# Mutations in a minibinder against ribosomal protein L7Ae-like RNA K-turn-binding protein

The starting design was a helical minibinder of 84 residues that lay with its second and fourth helices against the target, the ribosomal protein L7Ae-like RNA K-turn-binding protein from Erysipelotrichaceae. All structures and binding effects described here are a computer model's estimates, presumably reasonable but never measured.

Target sequence: MNKKVVSLCQLAFRAGKVSYGSRLIPSIQTRQAKLVCLSPFCGKNRTKKLHDKCAFYHIPCLTLADWDAISKKSIQSFAILDEGFAQAILEEMKG

Starting binder sequence: SMEREVEELERRVKGKSLREKARLIVNFVQSRGDFSRRLYRALLRLVDKVSKSRKERRKLKHVLEVLREEAERLRRRREAAAAQ

Structure prediction before any mutation:
Amino acid sequence: MNKKVVSLCQLAFRAGKVSYGSRLIPSIQTRQAKLVCLSPFCGKNRTKKLHDKCAFYHIPCLTLADWDAISKKSIQSFAILDEGFAQAILEEMKG
Amino acid sequence: SMEREVEELERRVKGKSLREKARLIVNFVQSRGDFSRRLYRALLRLVDKVSKSRKERRKLKHVLEVLREEAERLRRRREAAAAQ
Repeated sequence: MNKKVVSLCQLAFRAGKVSYGSRLIPSIQTRQAKLVCLSPFCGKNRTKKLHDKCAFYHIPCLTLADWDAISKKSIQSFAILDEGFAQAILEEMKG
Repeated sequence: SMEREVEELERRVKGKSLREKARLIVNFVQSRGDFSRRLYRALLRLVDKVSKSRKERRKLKHVLEVLREEAERLRRRREAAAAQ
């Protein structure tokens, strides 16, 4: 379990630097999204759609293991809108 | 070795809920620097061994397929960056 990734995501939620629901795909299309995060249980069609959009707009898209600790809402995907948070999360997931 | 690590993961996931199995598998795959075809096949066999139902097996295999696609996209992203 990577507690730093969880903490960074929790901080991004608290700082209002996330998009989800109806705002997620628009944030990808405008490149406001810097990292897209998926639940392991995000549906197959939604997962493919998000990965395809992220590939087109050159945004990293990754599954996160500790979903319940990160989000208290019943969402299965969200984006980090801040480059600093996104890079810190990506760096933590490398190692 | 990869084989020993997968055997240890199997012991850790056995008897766990679907959600915990998925969490442990995702953490295992993402803690590695690679996701080889050999590792992917080993994890498919692990899923066959530890799944309590056909539905659970399908969901865990979906997780593995997503992780494989993510690893491939990250590799291509790194290759594109290195070529610039």

On binder helix 2, Leu18 and Ala22 rested against target Phe41, and Val26 sat among target Pro40, Thr63 and Ala65. Binder Arg19 and Arg23 formed salt bridges with target Asp68 and Asp66, respectively, while Gln30 hydrogen-bonded to the backbone of target Thr63.

On helix 4, binder His62, Val63 and Val66 met target Lys44, Pro40 and Thr47, in that order. Binder Glu70 hydrogen-bonded to target His51 and Thr63, Arg73 leaned on the same histidine, and Arg77 reached target His58 and Pro60. Each trial made one mutation in the parent sequence, meaning the best design up to that point.

## Trial 1: R32K

With R32K, the design was predicted to bind about as well as the parent sequence, which was retained. Neither arginine nor lysine made a lasting target contact from this helix 2 position, and the positive charge was preserved, so the interface probably had little to respond to.

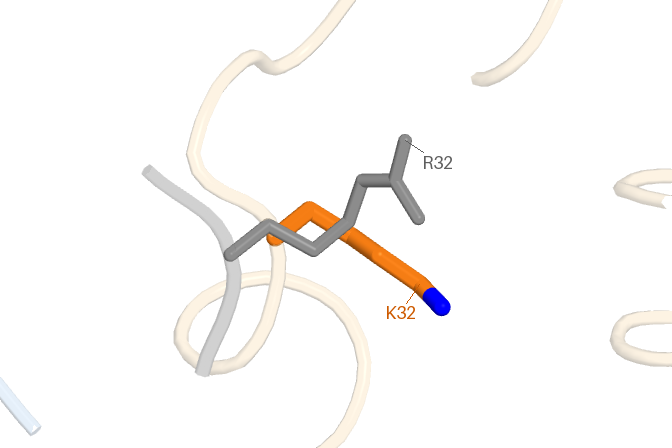
R32K is shown with the old side chain in gray and the new in orange; target residues, blue in close-ups, are too distant to appear here. Each close-up shows one of several predicted models, with close polar atoms joined by dashes; the text follows the consensus of the predictions, so the two can differ.

## Trial 2: E70V

The E70V variant was predicted to bind far worse. From helix 4, Glu70 had hydrogen-bonded to target His51 and to both the side chain and backbone of Thr63, while also lying against Leu62. With valine, the binder could not be placed reliably on the target, probably because a short hydrocarbon side chain can make none of those bonds.

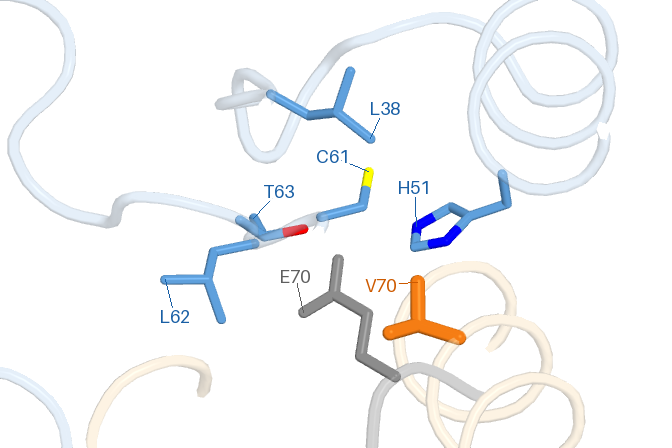
E70V is shown with target Leu38, His51, Cys61, Leu62 and Thr63.

## Trial 3: V26Q

V26Q, on helix 2, gave a design predicted to bind much worse. Valine had nestled among target Pro40, Thr63 and Ala65, small residues that offer nonpolar surface. The variant's position on the target was uncertain, but glutamine was plausibly too long and too polar for that space.

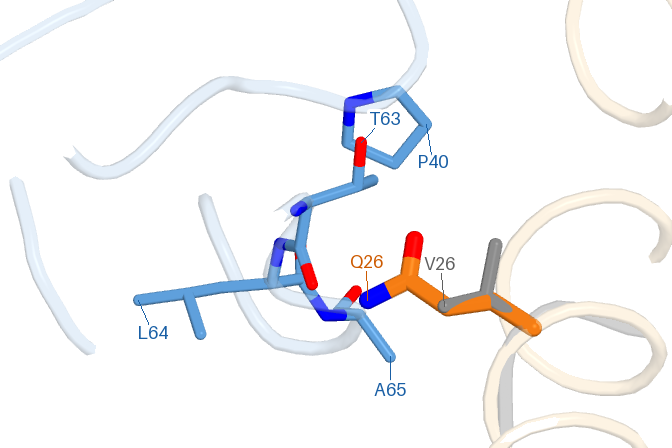
V26Q, overlaid on the parent's pose, appears with target Pro40, Thr63, Leu64 and Ala65.

## Trial 4: Q30V

After the Q30V mutation, the binder was predicted to bind far worse. Gln30 had reached from helix 2 to the backbone of target Thr63. Valine has neither the length nor the amide for that hydrogen bond, which may explain why no dependable complex emerged.

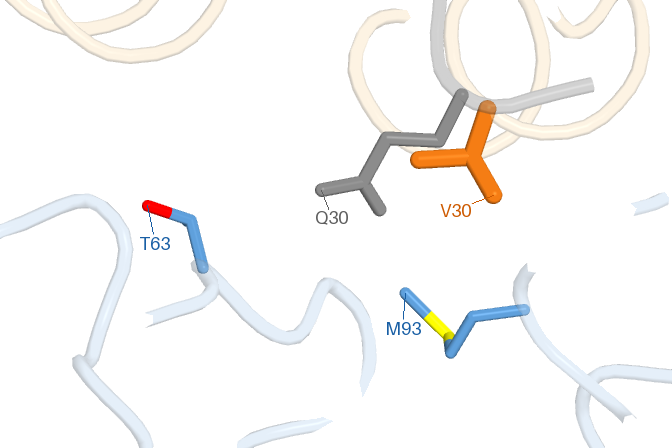
Q30V is drawn beside target Thr63 and Met93.

## Trial 5: E70Q

The design carrying E70Q was predicted to bind far worse, and its docking was unresolved. Glutamine keeps the shape of glutamate but loses the charge and trades an acceptor oxygen for a donor group. The hydrogen bonds to target His51 and Thr63 therefore seemed to depend on the carboxylate itself.

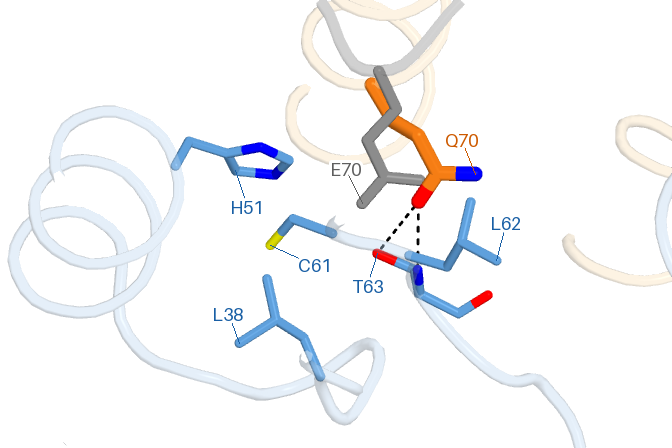
Target Leu38, His51, Cys61, Leu62 and Thr63 are shown around E70Q.

## Trial 6: E70R

E70R produced a variant predicted to bind much worse. Arginine put a long, positive hydrogen-bond donor where glutamate had engaged target His51 and Thr63, and no trustworthy arrangement was found. Together with valine and glutamine, it suggested that this site favored a negatively charged acceptor.

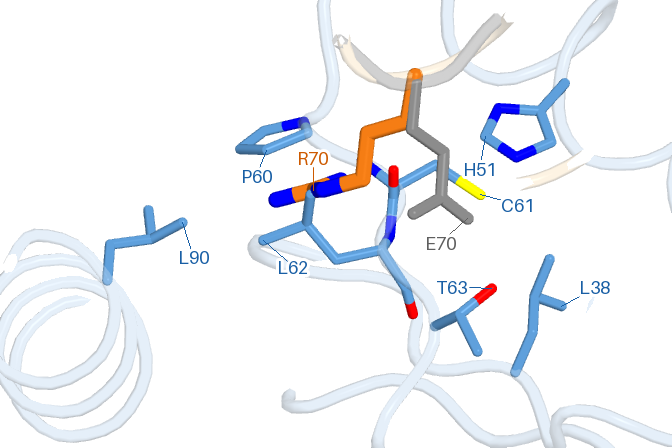
E70R is superimposed on the parent's pose, with target residues including His51, Cys61, Leu62 and Thr63.

## Trial 7: V26F

With V26F, the design was predicted to bind far worse. Phenylalanine kept the position nonpolar, yet the binder no longer had a well-defined seat on the target. Since glutamine and phenylalanine are both larger than valine, limited room against target Pro40, Thr63 and Ala65 could account for both results.

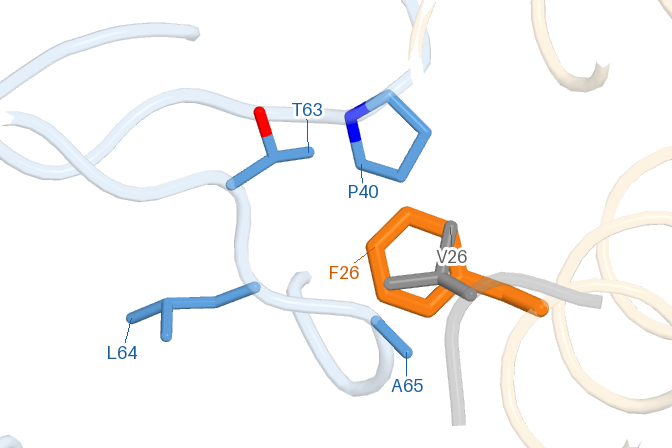
V26F appears with target Pro40, Thr63, Leu64 and Ala65.

## Trial 8: N27I

The N27I variant was predicted to bind neither appreciably better nor worse, and it was not carried forward. Asparagine on helix 2 had touched target Met1, whereas isoleucine lay against target Ala65. One modest contact had apparently been exchanged for another of similar value.

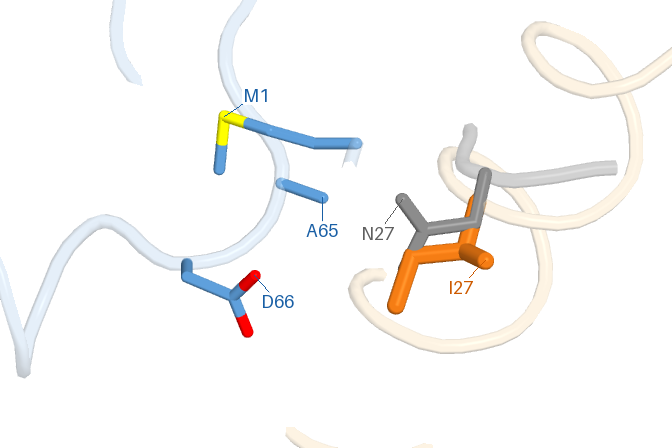
N27I is shown near target Met1, Ala65 and Asp66.

## Trial 9: R19L

R19L left the design predicted to bind much worse. Arg19, on helix 2, had lain against target Asp68 and formed a salt bridge with it. Leucine cannot pair with a carboxylate, and the loss of that attraction may be why the variant could not be positioned with any certainty.

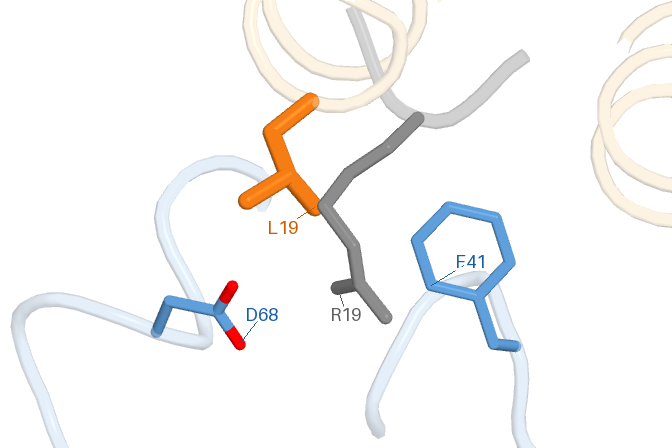
R19L is drawn with target Phe41 and Asp68.

## Trial 10: A22E

The binder with A22E was predicted to bind far worse. The alanine methyl group had rested on target Phe41, allowing helix 2 to approach closely. No reliable complex was obtained with glutamate, which presumably brought too much bulk and an unpaired charge to this aromatic surface.

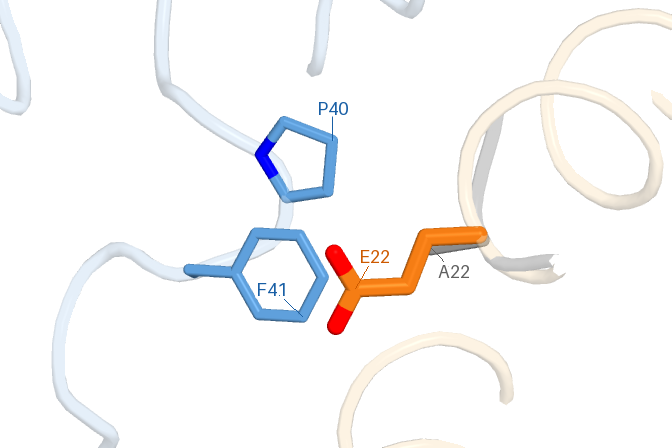
A22E, laid onto the parent's pose, is shown with target Pro40 and Phe41.

## Trial 11: L67P

L67P yielded a design predicted to bind far worse, with no clear placement on the target. Leu67 had only grazed target Thr63, so the lost contact hardly explained the result. More likely, proline, which lacks the backbone hydrogen needed within a helix, distorted helix 4 about one turn from binder Glu70.

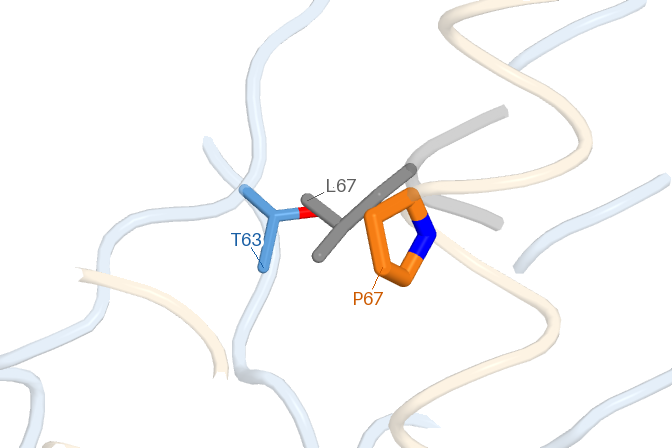
L67P is shown beside target Thr63.

## Trial 12: R73Q

The R73Q variant was predicted to bind far better and became the parent sequence. Arginine on helix 4 had leaned on target His51, whereas glutamine only brushed target Ala55. Elsewhere, binder Asn27 gained a contact with target Ala65.

These small changes did not readily explain so large a gain. One possibility is that the bulky, positive arginine had interfered with the pairing of target His51 and binder Glu70, and that a shorter, neutral residue relieved this.

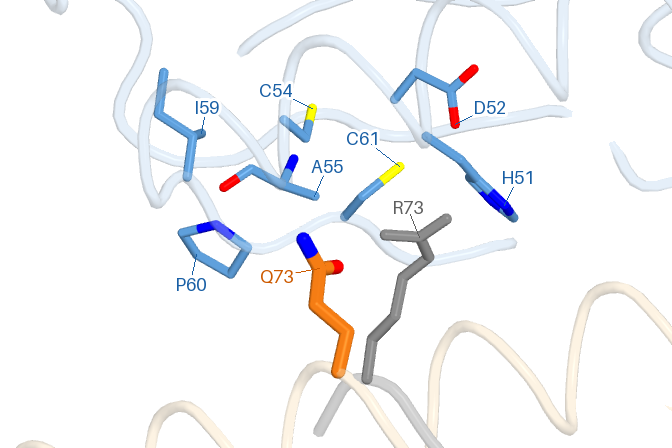
R73Q appears with target residues including His51, Asp52, Cys54 and Ala55.

## Trial 13: L67I

Adding L67I gave a design predicted to bind better, and the mutation joined R73Q in the parent sequence. Leu67 had by then settled against target Thr63, and isoleucine kept that contact, while binder Glu69 lost a hydrogen bond to target His51. The contacts thus offered no clear reason for the gain. Isoleucine, which branches nearer the backbone, may have fitted the space more neatly while, unlike proline, preserving the helix.

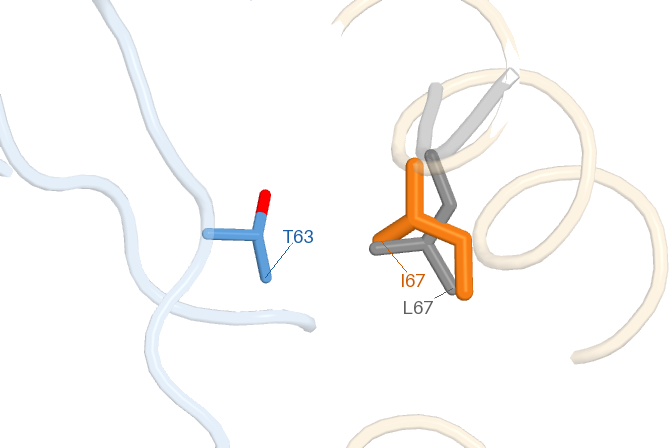
L67I is drawn next to target Thr63.

## Trial 14: Q30S

With Q30S, the binder was predicted to bind much worse. In the parent sequence, Gln30 hydrogen-bonded to the backbone of target Thr63 and also touched target Met93; the variant had no convincing binding geometry. Serine can form hydrogen bonds but, like valine, is short, so reach was probably an essential part of what glutamine supplied.

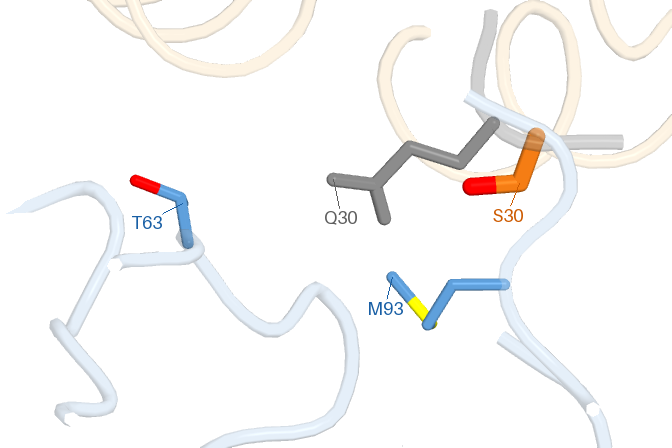
Q30S is overlaid on the parent's pose beside target Thr63 and Met93.

## Trial 15: R23E

The R23E variant was predicted to bind worse. Arginine on helix 2 had lain against target Ala65 and Asp66, forming a salt bridge with the latter. Glutamate kept the Ala65 contact and hydrogen-bonded to the Asp66 backbone, but it placed two negative charges close together. Binder Leu18 also lost touch with target Phe41. The switch from attraction to repulsion probably outweighed the new hydrogen bond.

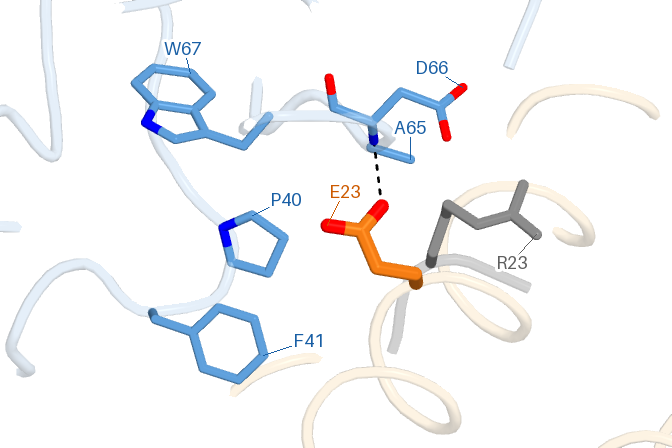
R23E is shown with target Pro40, Phe41, Ala65, Asp66 and Trp67.

## Trial 16: K59L

K59L gave a variant predicted to bind far worse. In the parent sequence, Lys59 on helix 4 hydrogen-bonded to the backbone of target Pro40 and lay along target Phe41. Leucine offers nonpolar surface but no side-chain donor for a backbone carbonyl, which may be why its complex was poorly defined.

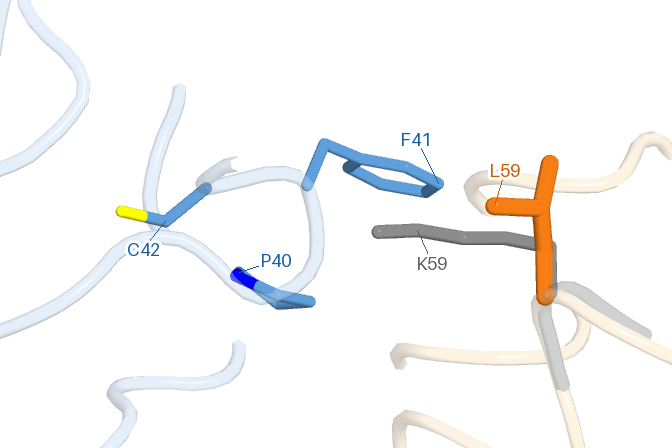
K59L, superimposed on the parent's pose, appears with target Pro40, Phe41 and Cys42.

## The final design

The best design carried R73Q and L67I. It was predicted to bind far better than the starting design, and its interface was modelled with confidence.

Final binder sequence: SMEREVEELERRVKGKSLREKARLIVNFVQSRGDFSRRLYRALLRLVDKVSKSRKERRKLKHVLEVIREEAEQLRRRREAAAAQ

Helix 2 retained its salt bridges and its contacts with target Phe41, and binder Gln30 and Glu70 still converged on target Thr63. Farther along helix 4, Arg77 hydrogen-bonded to the backbone of target His58, and Arg78 to the backbone of target Leu90, Met93 and Lys94.

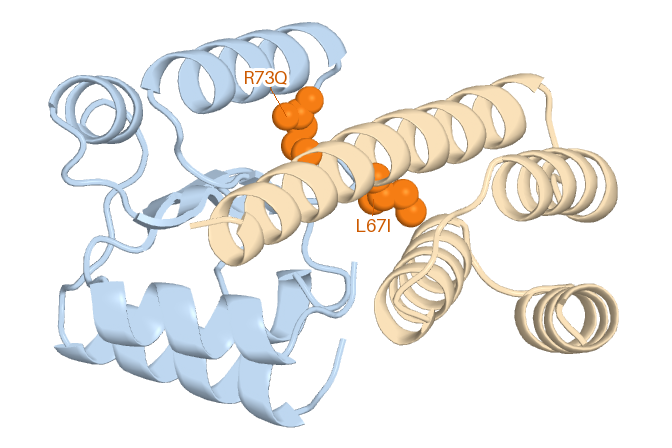
The final complex is shown with the target in pale blue, the binder in pale orange and the side chains changed by L67I and R73Q as orange spheres.

## What the predictions favored

The predictions favored a binder that satisfied the polar groups of target His51 and Thr63, using glutamate at position 70 and the long amide of glutamine at 30. They also favored positive side chains at 19 and 23, opposite target Asp68 and Asp66, and lysine at 59, beside the backbone of target Pro40. Small nonpolar residues, alanine at 22 and valine at 26, suited the surface around target Pro40, Phe41 and Ala65.

The predicted gains came one helical turn to either side of binder Glu70, from isoleucine at 67 and glutamine in place of arginine at 73. Binder positions 27 and 32 each tolerated the one substitution tried. The changes to avoid, by these predictions, were removing the carboxylate at 70, shortening 30, enlarging 22 or 26, putting leucine at 19 or 59, reversing the charge at 23, and introducing proline at 67.